Reshaping a nanobody against a HicB family antitoxin

The target is a bacterial HicB family antitoxin from a type II toxin-antitoxin system, or possibly one domain of it: MKRFLVIIEQGKDNFSAYAPDLPGCVATGATYDDTLATMYEAIEFHLEAMIEDGEEIPSSPFSMTAYLAVPEPALRKAA

The starting binder is a nanobody of 112 residues: EVQLVESGGGLVQAGGSLRLSCVASGITSISKQMAWYRQPPGNERDWVATIIDDFTYYADSVKGRFTVSRDNAKNTLYLQMNSLEPEDTATYYCWDQGRRIWGQGTLVTVSS

Predicted complex (target, then binder):
């Protein structure tokens, strides 16, 4: 079983997803959950096409993401 | 028979611009996900750009220079290529994701 990082972006009325290690593999959906489910299928299709073309499936290095909450500096040019 | 036909390729000097078109025939609409790929001479086919719904994605090598768009009324996908470099020389292919079909390709040659 292979793991791929998926980035989900919110649009105006929907969501989109892409995988940095699989260029061109994308999906959209009406909700976060729909988008993730559709992206799973898009990845399966993408990997199948890579195998048919004789391409090696990329090995994603282990990676972690985090959100850090920091206060916005009050950068005003006081005289 | 459903076919994708690319056009607009040719010889252009570095720094120039070209607009590629991909017209679908035998259908009433192109799929919601369409893409451009390119194959440089003697190399593998590389992803260039994707349009899906209202989202666009670009390979790093073309970001800021190329723009993918479509006209659903004309069943046409476009690729506007600006600031062309010799490294952009390739046969460019249109891809309809929903139908899993390729176009025949259009050759772009960028000379110095």
């Amino acid at each position: 079983m292979k793991r791929f990082l998926v980035i989900i972006e919110q649009g105006k009325d929907n969501f989109s997803a892409y995988a940095p290690d699989l260029p061109g593999c994308v999906a959209t959906g009406a909700t976060y959950d729909d988008t993730l489910a559709t992206m799973y299928e898009a990845i399966e299709f993408h990997l199948e096409a890579m195998i048919e073309d004789g391409e090696e499936i990329p090995s994603s290095p282990f990676s972690m993401t985090a959100y850090l909450a920091v206060p916005e500096p009050a950068l005003r040019k006081a005289a | 028979e459903v076919q994708l036909v690319e056009s607009g390729g040719g010889l252009v000097q570095a720094g120039g611009s070209l607009r590629l078109s991909c017209v679908a025939s035998g259908i009433t609409s192109i799929s919601k996900q369409m893409a451009w790929y390119r194959q440089p001479p003697g190399n593998e086919r590389d992803w260039v750009a994707t349009i899906i719904d209202d989202f666009t994605y670009y390979a790093d090598s073309v970001k800021g220079r190329f723009t993918v768009s479509r006209d659903n009324a004309k069943n046409t996908l476009y690729l506007q290529m600006n600031s062309l470099e010799p490294e952009d020389t390739a046969t460019y292919y249109c891809w309809d994701q929903g139908r899993r079909i390729w176009g025949q390709g259009t050759l772009v040659t960028v000379s110095s």

The site centres on target strands carrying E9, Q10, F15 to Y18, V26, T28 and G29, with loop residues G11, N14, P23, G24 and E55 and helix residues A42 and F45 around them. The nanobody, numbered sequentially rather than by an antibody scheme, meets the strands mainly through CDR2. Its Q33 in CDR1 rests on target V26, its framework W47 on P23 and G24, and its R100 in CDR3 on F45. Every structure and binding change here is a computer's prediction, not an observation.

Each candidate is made from the best design so far and compared with it. Changes are always to the binder.

We begin with Y57G. The binder's Y57, in CDR2, hydrogen bonds to target S16 and lies against Y18 and V26. Is Y57G a predicted upgrade?

Result: No, a large downgrade, and the model cannot place the binder with confidence. Glycine has no side chain, so it probably leaves Y18 and V26 uncovered while also loosening the backbone.

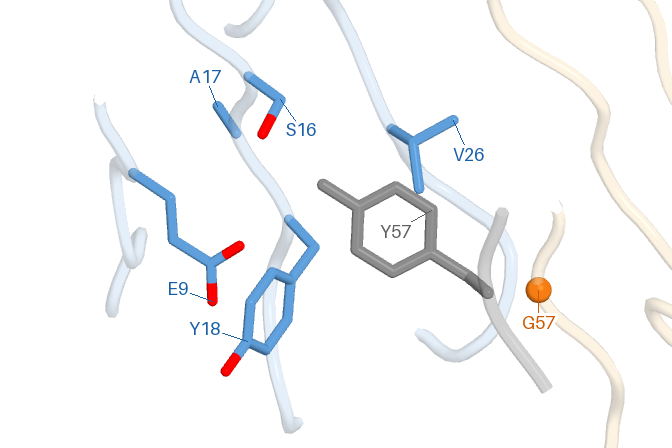
Y57G near target S16, Y18 and V26, with the old side chain gray, the new residue orange and the target's residues blue. These views use one predicted model apiece and draw its polar contacts as dashes; the discussion ignores those that don't recur across predictions.

Now take T50W, D53T and R100W together. In CDR2, T50 grazes target G24 and V26, while D53 rests on T28 and hydrogen bonds to it. R100 lies against target F45. Is this set predicted to disrupt association?

Result: Yes, severely, and no reliable pose emerges. Tryptophan may be too large for position 50, but the three changes cannot be judged separately.

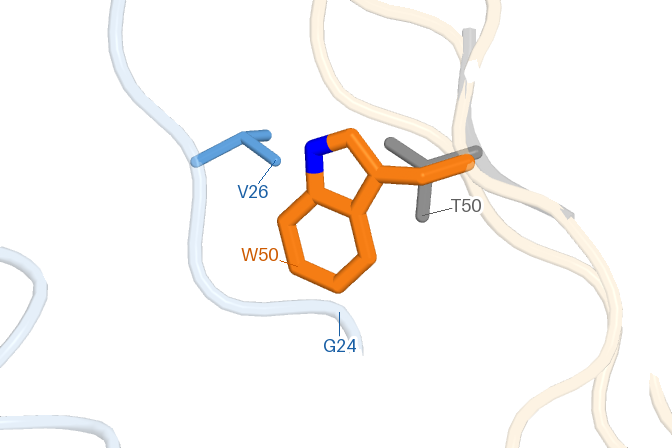
T50W, laid onto the earlier design's pose, beside target G24 and V26.

Consider F55H with Y57D. The binder's F55, in CDR2, spreads across target G11, N14, F15, S16 and T28, and Y57 covers Y18 and V26 nearby. If this candidate were built, would we expect it to bind better than the best design so far?

Result: Probably not; it would fall far short, and its placement is uncertain. Both replacements are smaller and more polar, which plausibly costs packing against the strands.

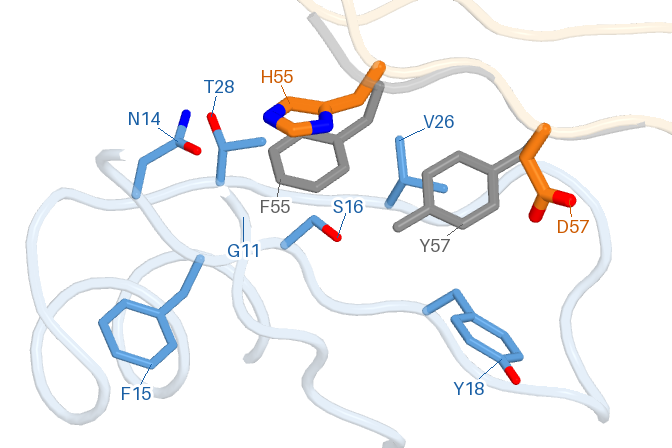
F55H and Y57D, laid onto the earlier design's pose, near target N14, F15, S16, Y18 and V26.

Y57T keeps a hydroxyl at the position that bonds to target S16, but drops the ring lying on Y18 and V26. Does it show enhanced predicted affinity?

Result: No, greatly diminished, with no dependable pose. Glycine, aspartate and threonine have all appeared here in weaker candidates, which suggests that the ring's size and reach matter.

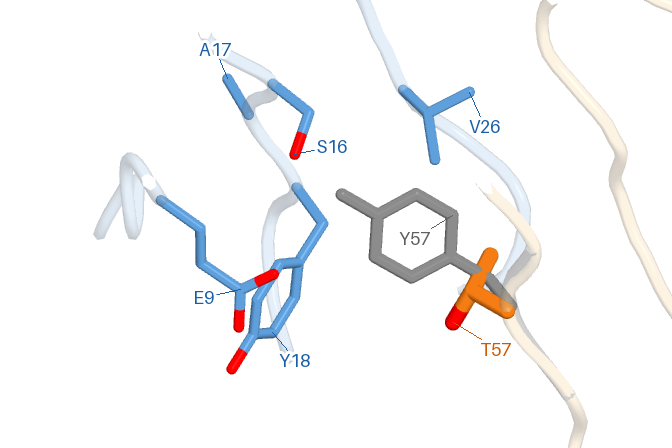
Y57T, laid onto the earlier design's pose, near target S16, Y18 and V26.

F55R and R100D put charge in place of the ring over target N14 to S16, and reverse the charge beside target F45. Does the model see an upgrade?

Result: No, a steep downgrade, and it settles on no clear arrangement. Arginine is flexible and costly to bury, and aspartate offers a phenyl ring little to lean on. Either could be responsible.

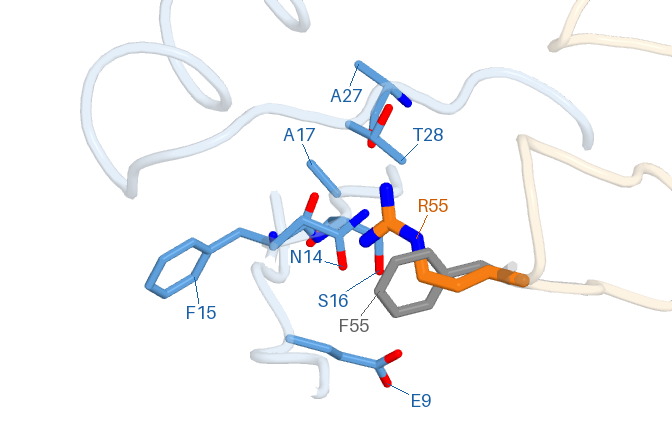
F55R, laid onto the earlier design's pose, near target E9, N14, F15, S16 and T28.

T50Y, alone, enlarges the binder residue that only brushes target G24 and V26. Should we expect it to disrupt association?

Result: Yes, association is predicted to suffer badly, and the pose becomes unreliable. As with tryptophan, the likely trouble is crowding. A light contact does not mean there is room for a ring.

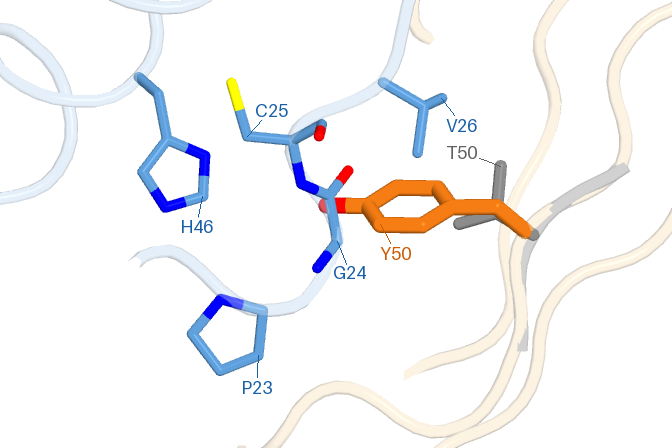
T50Y, laid onto the earlier design's pose, beside target P23, G24, C25 and V26.

The binder's I52, in CDR2, sits against target V26, A27 and T28. I52M exchanges its branched side chain for a longer, flexible one. Would this candidate be expected to outbind the best design so far?

Result: Probably not; it would fall short, and the model is unsure where it sits. Methionine is still hydrophobic, so its length or shape is the likelier problem.

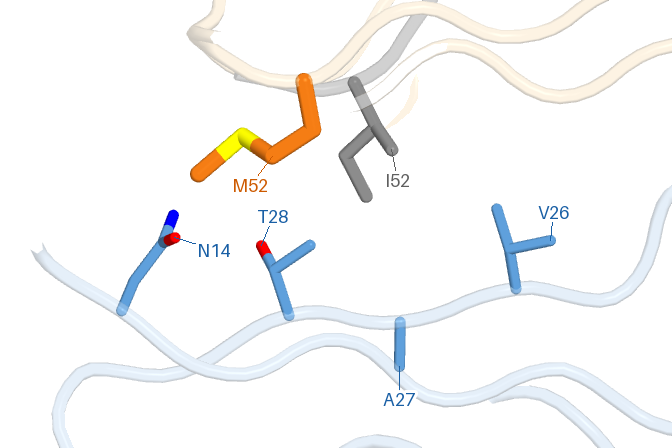
I52M beside target V26, A27 and T28.

K32H alters a CDR1 lysine that only just reaches target T28. Is the predicted affinity enhanced?

Result: No, comparable. The histidine makes no lasting contact with the target, so this position appears to contribute little. We keep the lysine.

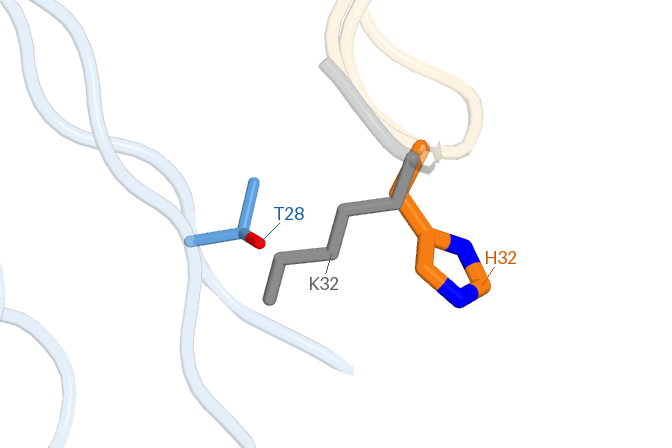
K32H near target T28.

I52A trims the isoleucine lying on target V26, A27 and T28 down to a methyl group. Is that an upgrade in the model?

Result: Yes, an upgrade, and A52 is carried forward. The alanine merely skims V26 and T28, but its neighbours adjust. The binder's Q33 gains a hydrogen bond to the backbone of V26, and its T50 now packs against that valine, though F55 loses its packing on T28. Isoleucine, and presumably methionine, may hold the surfaces slightly apart.

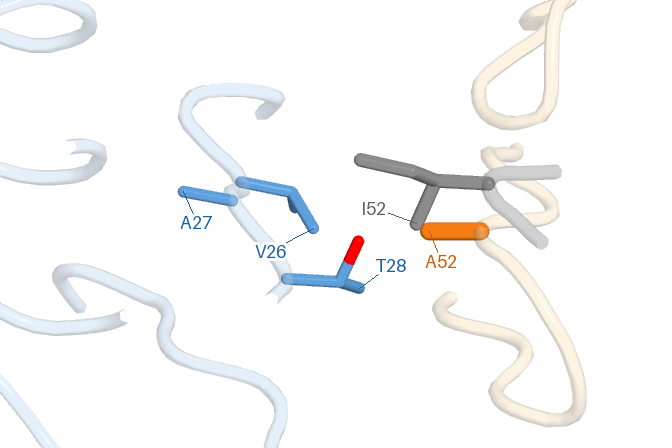
I52A beside target V26, A27 and T28.

R100I puts a branched hydrophobic residue in place of the CDR3 arginine resting on target F45. Is it predicted to disrupt association?

Result: Yes, heavily, leaving no trustworthy pose. Hydrophobicity alone is evidently not enough. Arginine's long reach and flat, positively charged tip may suit the aromatic ring, a combination that isoleucine, aspartate and tryptophan all lack.

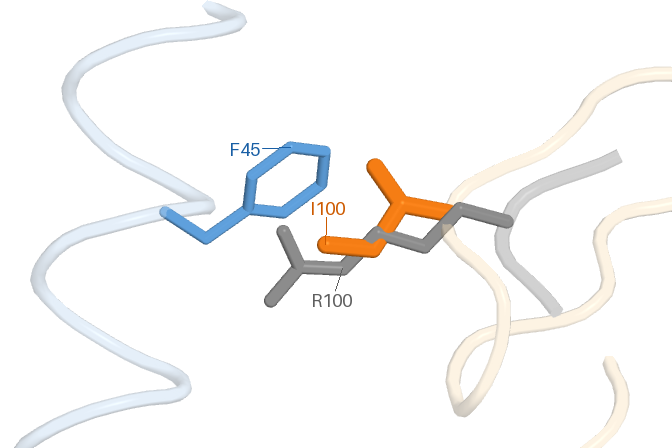
R100I beside target F45.

The binder's F55 now lies across target E9 to G11 and N14 to S16. F55Y adds a hydroxyl to its ring. Once built, would this candidate be expected to bind better than the best design so far?

Result: Probably not; it would fall short. The tyrosine hydrogen bonds to N14 and the backbone of G11, but packs only on F15 and S16. The new bonds apparently do not repay the loss of broad contact.

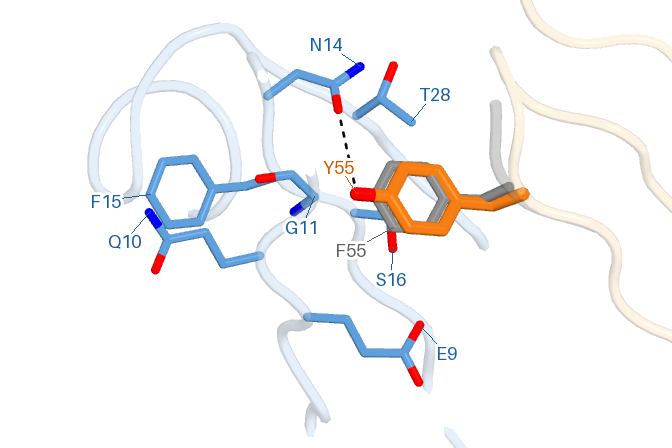
F55Y among target E9, G11, N14, F15 and S16.

F55I replaces that same ring, over target E9 to G11 and N14 to S16, with an aliphatic side chain. Does computed affinity rise?

Result: No, it drops sharply, and the binder has no well-defined placement. This patch probably wants a wide, flat partner, which isoleucine cannot provide.

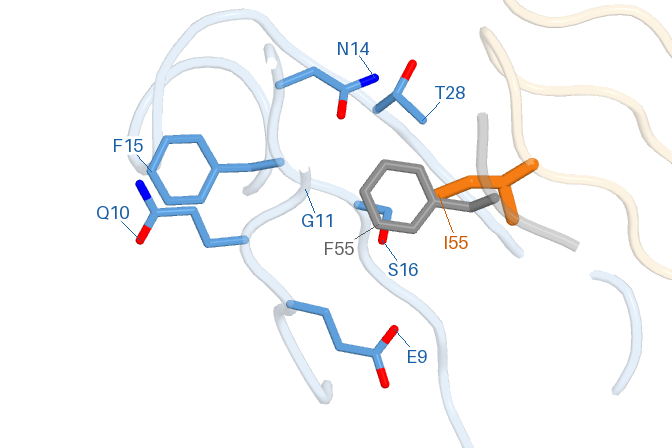
F55I among target E9, G11, N14, F15 and S16.

Next come F55W and Y57F. F55 still covers that patch, while Y57 now hydrogen bonds to target E9 and S16 and rests on Y18 and V26. Is the pair a predicted upgrade?

Result: Yes, an upgrade, and both changes stay. W55 keeps the phenylalanine's contacts, extends to T28 and hydrogen bonds to N14. F57 gives up the tyrosine's bonds but packs on S16, Y18 and V26. The binder's D54 also takes over a bond to N14 from D53. The indole plausibly adds a polar contact without sacrificing coverage, though neither change is tested alone.

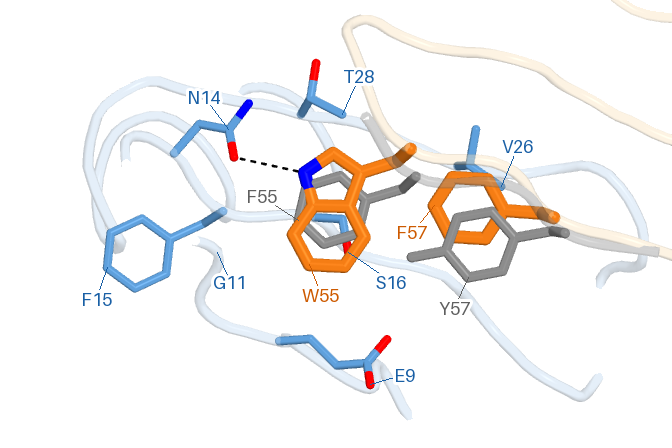
F55W and Y57F near target E9, N14, F15, S16, V26 and T28.

Q33N shortens the CDR1 residue on target V26, and W55F shrinks the ring that spans E9 to T28 and bonds to N14. Does the model expect these to disrupt association?

Result: Yes, greatly. N33 hardly reaches V26 and T28, and F55 loses E9, Q10 and the bond to N14. The binder's Q97 gains a hydrogen bond to the backbone of V26, but that seems too little to offset thinner packing in both places.

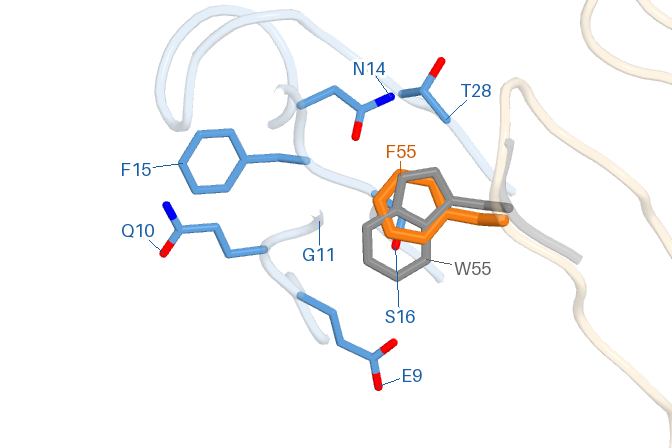
W55F among target E9, Q10, N14, F15, S16 and T28.

Now combine D53G, W55F and Q97I. D53 bonds to target T28, W55 covers the patch around N14, and Q97, in CDR3, grazes F45. Would we expect this candidate to beat the best design so far at binding?

Result: Probably not; it would trail far behind, without a convincing pose. Removing the aspartate and the indole plausibly weakens the hold of CDR2, but each change's share is unknown.

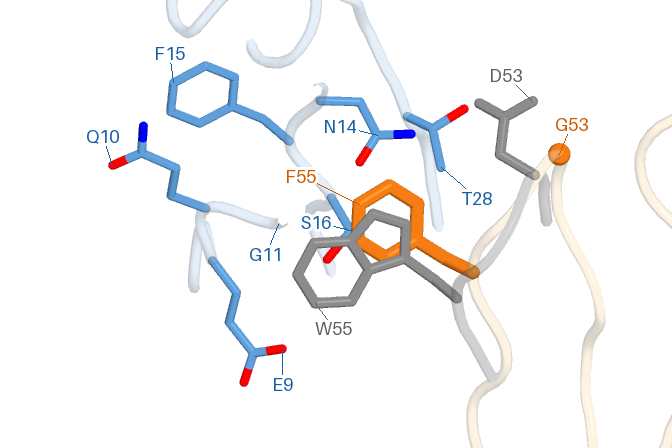
W55F and D53G near target N14, F15, S16 and T28.

D54E lengthens a CDR2 residue that hydrogen bonds to target N14, and W55F again reduces the ring over that patch. Is modelled affinity enhanced?

Result: No, diminished. E54 keeps the bond to N14 and the binder's D53 gains one, but F55 gives up its own, along with E9 and Q10. Every candidate undoing the tryptophan has fared worse, which points toward W55, although other changes always come along.

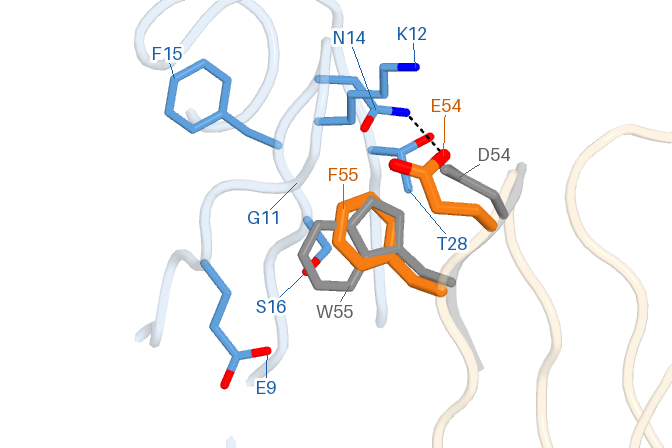
W55F and D54E near target E9, G11, N14, F15 and S16.

Try Q33N, A52L and Q97Y. Q33 packs on target V26, A52 lightly meets T28, and Q97 lightly meets F45. Do they make a predicted upgrade?

Result: No, a large downgrade. L52 presses on V26, A27 and T28, and Y97 packs on F45, while N33 only skims V26. More contact is not automatically better. Renewed bulk at 52 and a shortened residue at 33 are both plausible causes, given the earlier candidates.

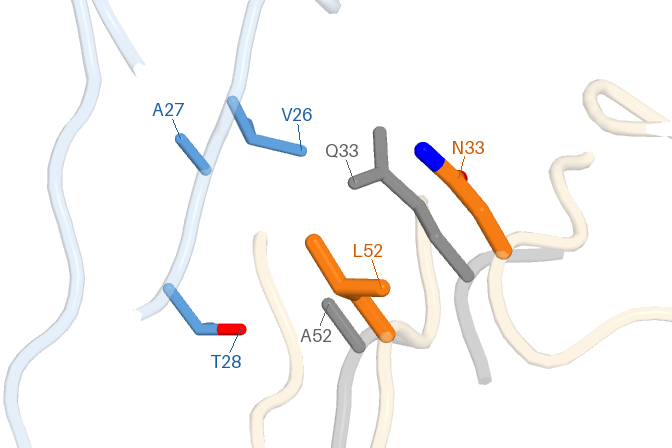
A52L and Q33N beside target V26, A27 and T28.

Take T50S, D53E and Q97Y. T50 rests on target V26, D53 packs on and bonds to T28, and Q97 brushes F45. Is this combination predicted to disrupt association?

Result: No, association is promoted, and all three changes are kept. S50 eases back to a light touch on G24 and V26. The longer E53 holds T28 while also hydrogen bonding to N14, and Y97 packs against F45. These gains offer a reasonable explanation, but no single change earns the credit; Q97Y also appears in the much weaker previous candidate.

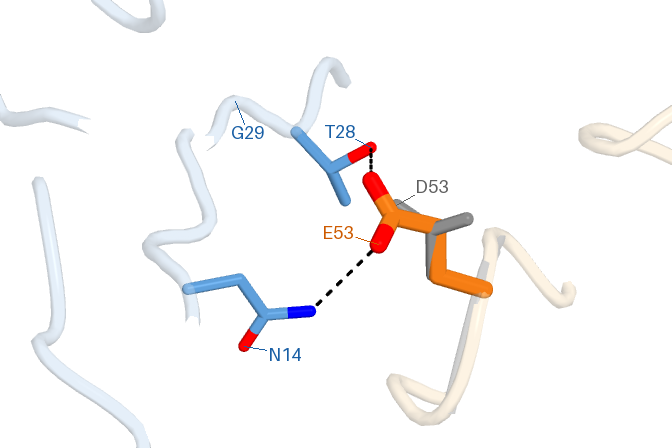
D53E near target N14, T28 and G29.

That candidate is the best overall. It carries T50S, I52A, D53E, F55W, Y57F and Q97Y, has a confidently modelled interface, and is predicted to bind far better than the start: EVQLVESGGGLVQAGGSLRLSCVASGITSISKQMAWYRQPPGNERDWVASIAEDWTFYADSVKGRFTVSRDNAKNTLYLQMNSLEPEDTATYYCWDYGRRIWGQGTLVTVSS

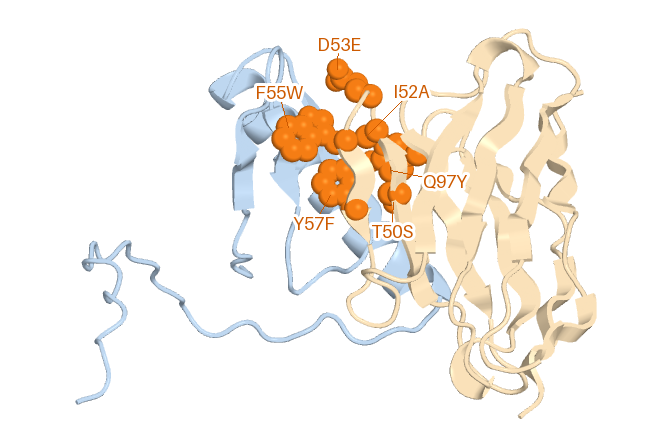
The whole final complex, with the target pale blue, the binder pale orange and the side chains that differ from the start as orange spheres.

So what does this target want? The predictions favor broad aromatic side chains from CDR2: tryptophan at binder position 55, over target E9 to G11, N14 to S16 and T28, and phenylalanine at 57, over S16, Y18 and V26. They favor small residues at 50 and 52, with Q33 reaching the backbone of target V26. In the best model, the binder's E53 and D54 hydrogen bond to target N14, and E53 also to T28. Its W95, Y97 and R100 gather around target F45, and its W47 covers P23 and G24. The binder's E44 remains near the like-charged target E55, a pairing left untested.

The predictions argue against rings at 50, long side chains at 52, losing the ring at 55 or 57, and replacing R100. Less directly, they discourage shortening Q33. Above all, they warn against trading broad packing for extra hydrogen bonds at 55.